Client: The target is a DUF2147 domain-containing protein from Alphaproteobacteria. Its sequence is: MISRIAIGLAVALAAPTPALAGQYGVFRNPSGSVHVRLADCGKQLCGTIVKADAKARADAARAGQTKLIGLQLFRNLLPVATEKGAPRRWEGQVYIPDKDRTVSGSAELNGRTLTVKGCLLGDALCKAQDWVRVG

The starting design, a 93-residue minibinder, is: NLVEEVYNEIITEESRRRLDRYAEEDPIFKRLYERFLRAVREGDLEELKRVLKELFERARELVDEGDFAKGMRYVELYELTAELIARVEEESQ

Where do they meet?

Consultant: The binder's fourth and fifth helices lie against a site made mostly of strands, where the target's hydrophobic Leu120, Leu121 and Leu125 are joined by the positively charged Lys99, Arg101 and Lys127. All structures and binding outcomes here are computed, not measured.

Client: What does the binder swap G71Y do?

Consultant: It brings a large predicted loss against the starting design, our reference until something beats it. Gly71, in helix 5, only grazes the target's Leu120, and with tyrosine the binder has no reliable placement. There is probably no room for a ring.

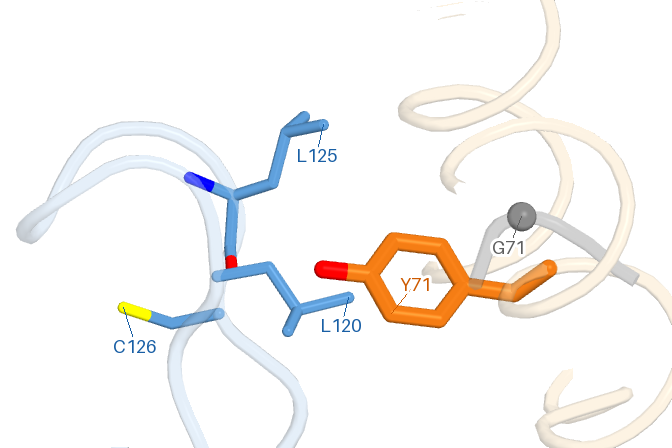
G71Y near the target's Leu120, Leu125 and Cys126, with the old residue gray, the new one orange and target residues blue. Dashes in these pictures mark polar contacts in a single prediction; the text follows the consensus of the predictions, so the two can differ.

Client: And V63M+E79Y?

Consultant: A large predicted loss. The binder's Val63 rests on the target's Leu125, and its Glu79 on Leu121. The variant's position is uncertain, and either bulkier side chain could be responsible.

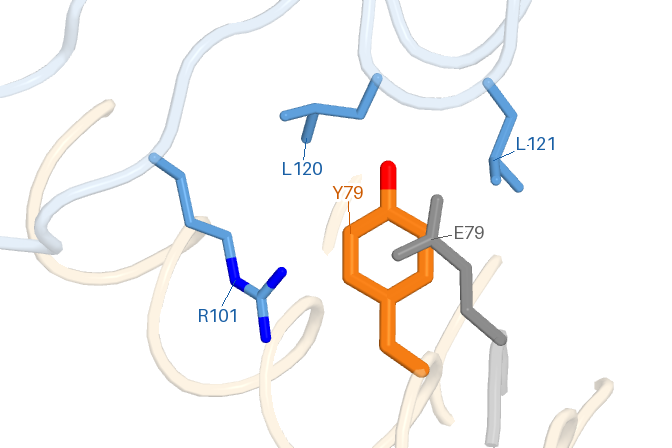
E79Y with the target's Arg101, Leu120 and Leu121.

Client: How does F56M+F68V fare?

Consultant: A loss is predicted. The binder's Phe56 covers the target's Leu121 and Leu125, while its Phe68 meets Leu120 and Lys127. Without those rings no convincing complex emerges, suggesting that at least one supplies important packing.

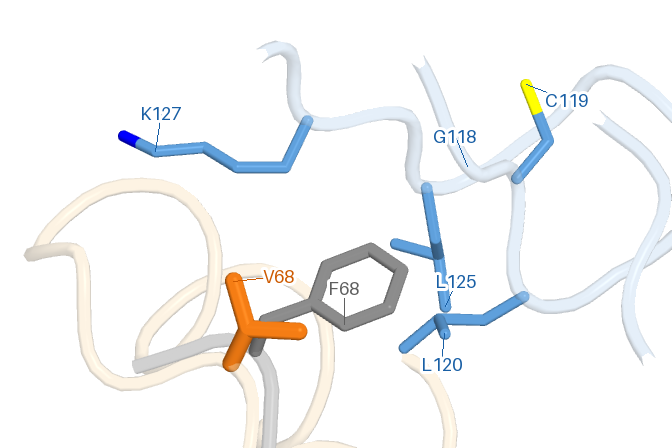
F68V with the target's Gly118, Cys119, Leu120, Leu125 and Lys127.

Client: What about R60Y+Y78L?

Consultant: That round gives a predicted loss. The binder's Arg60 and Tyr78 lie against the target's Leu125 and Leu121, respectively. Their replacements may fit those leucines less well, but the modelled arrangement is too uncertain to tell.

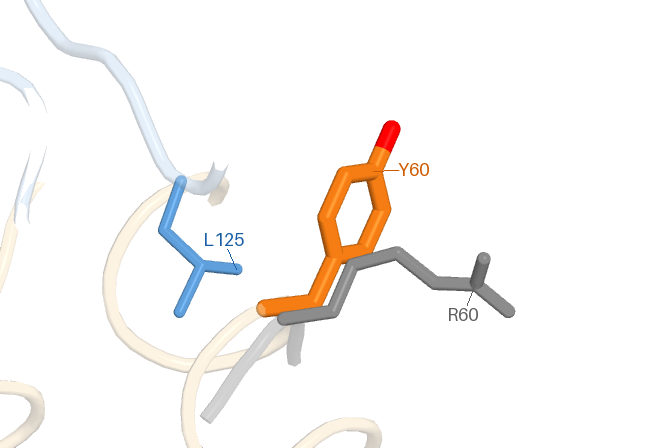
R60Y beside the target's Leu125.

Client: And A59T+Y78R?

Consultant: The predicted loss is large. The binder's Ala59 just brushes the target's Leu125, Tyr78 covers its Leu121, and the variant finds no dependable fit. A charge beside leucine could be costly, as could crowding by threonine.

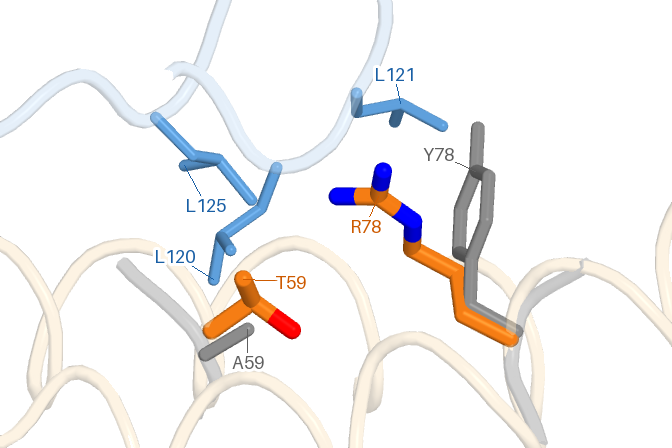
A59T+Y78R laid onto the earlier design's pose, with the target's Leu120, Leu121 and Leu125.

Client: What happens with M72W?

Consultant: Predicted binding is essentially unchanged. The binder's Met72 touches the target's Arg101 and Leu120, and tryptophan also reaches its Lys99 and Val103. Wider contact brings no evident benefit, so methionine stays.

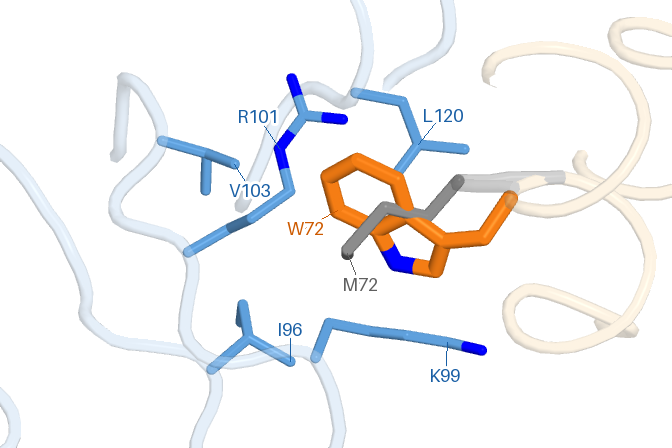
M72W with the target's Ile96, Lys99, Arg101, Val103 and Leu120.

Client: And L45E?

Consultant: The prediction holds level. Neither leucine nor glutamate at this helix 4 position makes lasting contact with the target, and the swap is dropped.

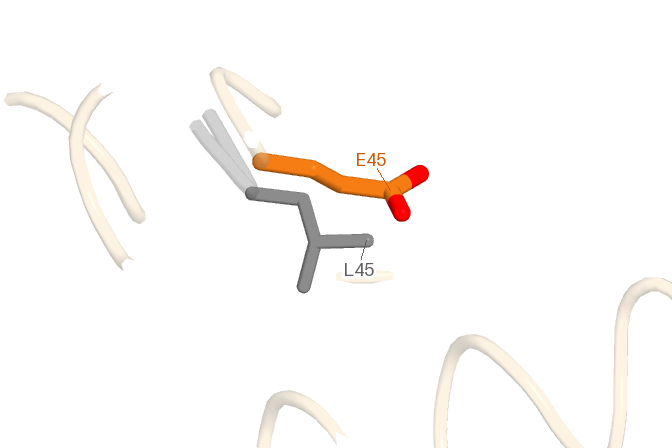
L45E, with no target residue close enough to draw.

Client: What does R73Y do?

Consultant: It makes little predicted difference. Neither Arg73, in the binder's helix 5, nor tyrosine engages the target consistently. The starting design remains the reference.

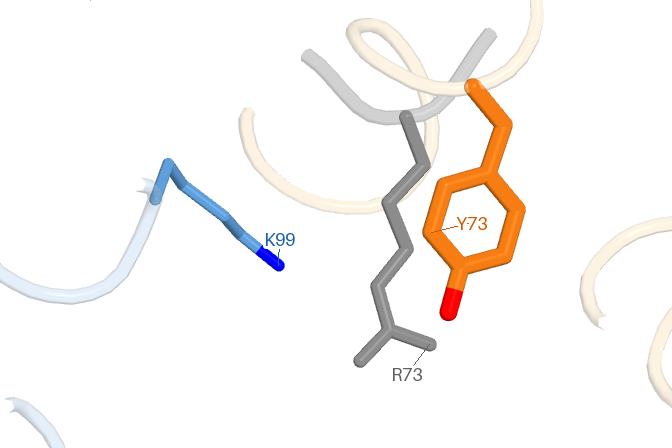
R73Y near the target's Lys99.

Client: How about F56S+R60Y?

Consultant: A large predicted loss. The original residues pack against the target's Leu125, with Phe56 also on its Leu121, and the variant has no trustworthy placement. Small, polar serine would plausibly cover leucines poorly, though neither swap is tested alone.

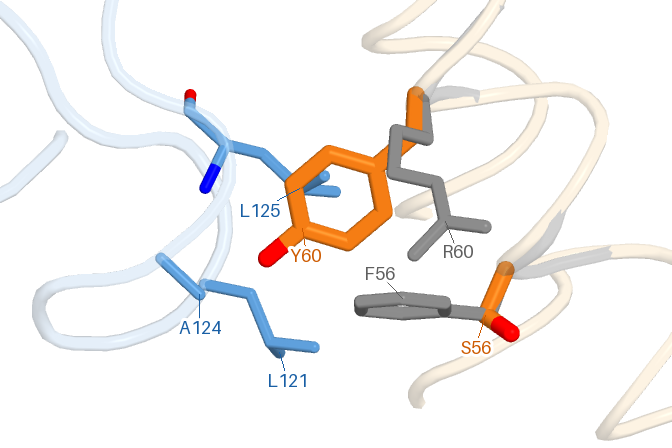
F56S+R60Y laid onto the earlier design's pose, with the target's Leu121, Ala124 and Leu125.

Client: And A69L+M72I?

Consultant: This is a predicted gain, and both swaps enter the reference. In helix 5, Leu69 keeps alanine's contact with the target's Lys99 and adds Asp98. Ile72 keeps methionine's contacts with the target's Arg101 and Leu120 and adds Lys99. Charged side chains have hydrocarbon stems, which these branched residues may cover well. The credit belongs to the pair.

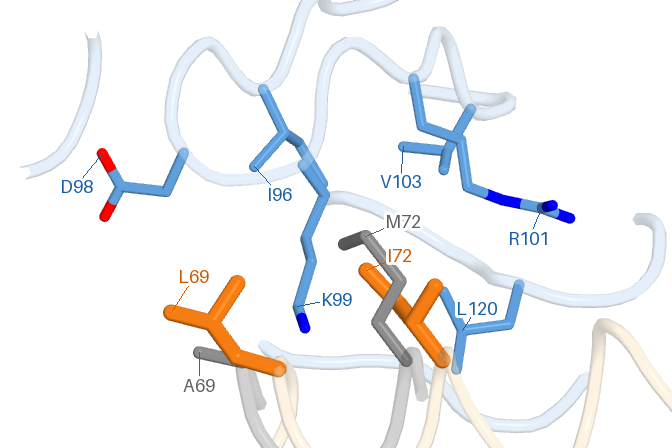
A69L+M72I with the target's Ile96, Asp98, Lys99, Arg101, Val103 and Leu120.

Client: What comes of N8R+G71A?

Consultant: A gain is predicted, and both are carried forward. Binder position 8, in helix 1, has no stable target contact before or after. Ala71, like glycine, only skims the target's Leu120, while the binder's Phe56 picks up the target's Ala124. Alanine may steady the helix without tyrosine's bulk, but the contacts don't establish which swap helps.

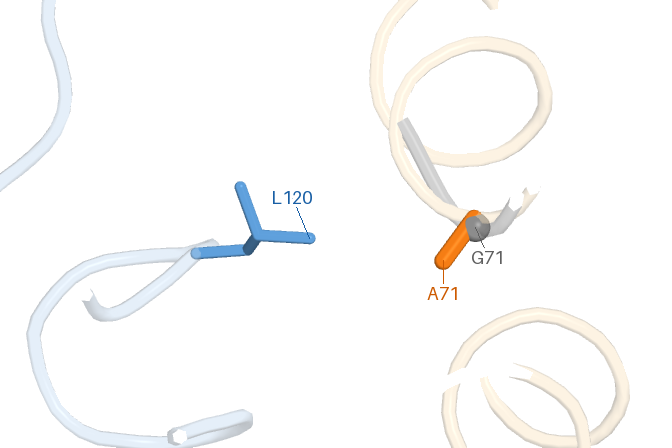
G71A beside the target's Leu120.

Client: And A59I+F68I?

Consultant: That round produces a large predicted loss. In the reference, Phe68 spans the target's Ile96, Gly118, Cys119, Leu120 and Lys127, while Ala59 hardly reaches its Leu125. The variant cannot be placed with confidence. Isoleucine may be a poor substitute for the flat ring, too bulky at 59, or both.

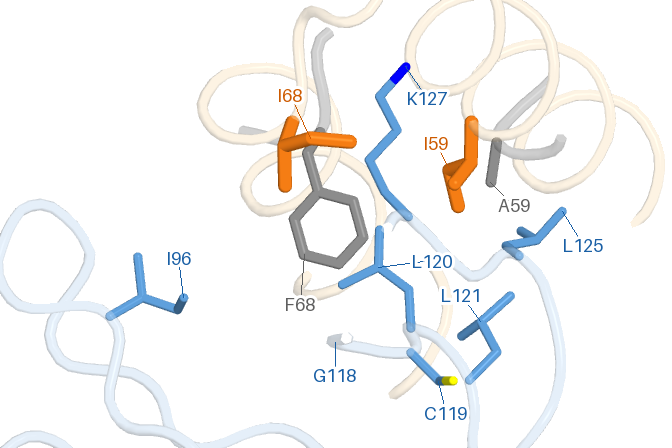
A59I+F68I with the target's Ile96, Gly118, Cys119, Leu120, Leu121, Leu125 and Lys127.

Client: What about I72E?

Consultant: The prediction is a large loss. Glutamate still touches the target's Leu120 and forms a salt bridge with Arg101, but gives up isoleucine's contact with Lys99. The binder's Leu69 also leaves the target's Asp98 and Lys99. The lost packing apparently outweighs both the bridge and the easing of a like-charge encounter between binder Arg73 and target Lys99.

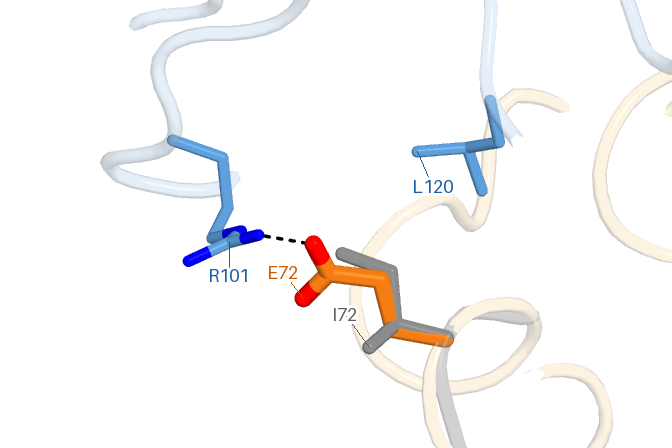
I72E with the target's Arg101 and Leu120, the old binder laid onto the new pose.

Client: And R60K+E79D?

Consultant: It comes out as a predicted loss. Lys60 lies on the target's Leu125, as arginine does. Asp79 keeps the salt bridge that the reference's Glu79 makes with the target's Arg101, but no longer touches Leu121, and the binder's Phe56 loses the target's Ala124. Both charges are preserved, so side-chain reach or shape probably matters.

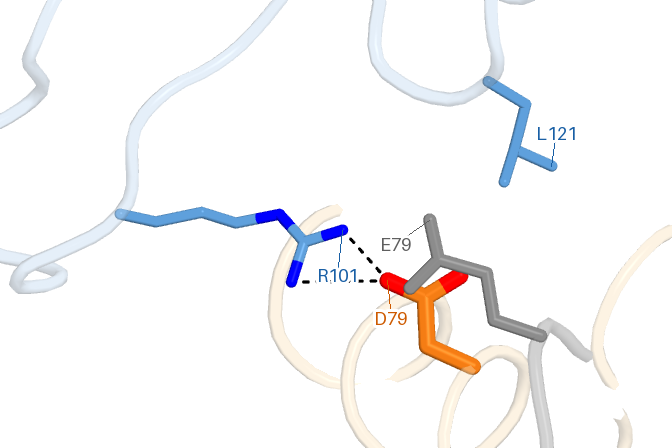
E79D with the target's Arg101 and Leu121.

Client: How does R73D fare?

Consultant: It yields a large predicted gain and joins the reference. The binder's Arg73 puts a positive charge close to the target's Lys99, whereas aspartate forms a salt bridge with it. Since tyrosine makes little difference here, albeit in the starting design, the added attraction probably matters beyond simply removing arginine.

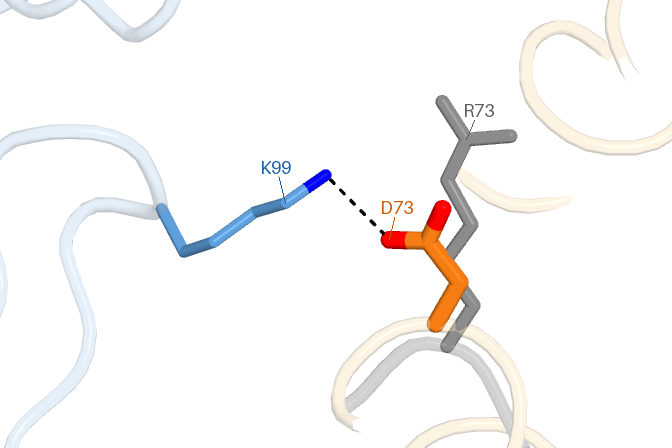
R73D beside the target's Lys99.

Client: And E79L?

Consultant: A predicted loss, so glutamate stays. Leucine trades the salt bridge with the target's Arg101 for packing on its Leu121. Elsewhere, binder Glu76 pairs with Arg101, binder Phe68 reaches target Cys126, and the backbone of binder Gly66 hydrogen-bonds to target Lys127. These additions seemingly fail to make up for the original bridge.

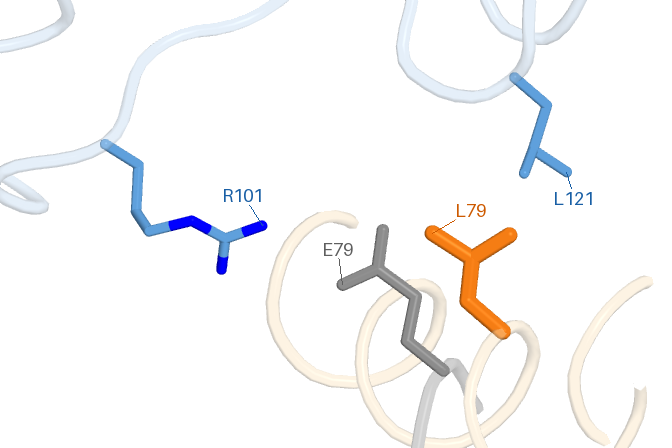
E79L with the target's Arg101 and Leu121.

Client: Which design is best overall?

Consultant: The one carrying N8R+A69L+G71A+M72I+R73D, a large predicted gain over the start, with a confidently modelled interface. Its sequence is: NLVEEVYREIITEESRRRLDRYAEEDPIFKRLYERFLRAVREGDLEELKRVLKELFERARELVDEGDFLKAIDYVELYELTAELIARVEEESQ

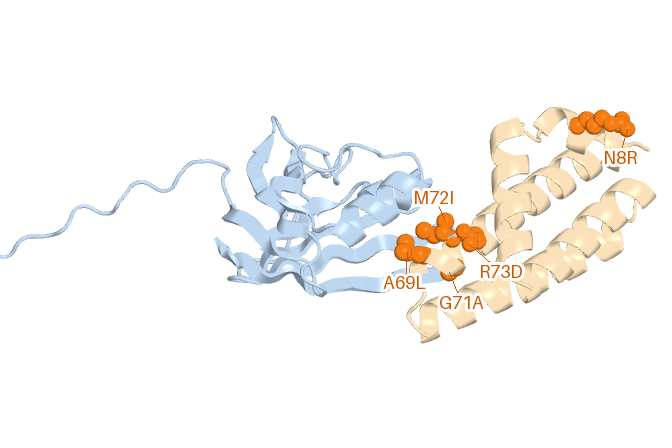
The whole final complex, with the target pale blue, the binder pale orange and side chains that differ from the start as orange spheres.

Client: So what does this target want from a binder?

Consultant: The predictions favor hydrophobic cover for its leucines, with acidic partners for the nearby positive charges. From helix 4, Phe56 and Arg60 cover the target's Leu125. From helix 5, Phe68, Val75 and Tyr78 cover its Leu120 and Leu121. Leu69 and Ile72, favored as a pair, pack around the target's Lys99, while Asp73 and Glu79 form salt bridges with its Lys99 and Arg101, respectively.

They also favor keeping binder position 71 small and 72 nonpolar, and disfavor trading Glu79 for leucine. Every round that replaces the ring at 56, 68 or 78, or enlarges Ala59, gives a predicted loss, though always alongside another swap. A new salt bridge looks worthwhile here when the surrounding packing survives.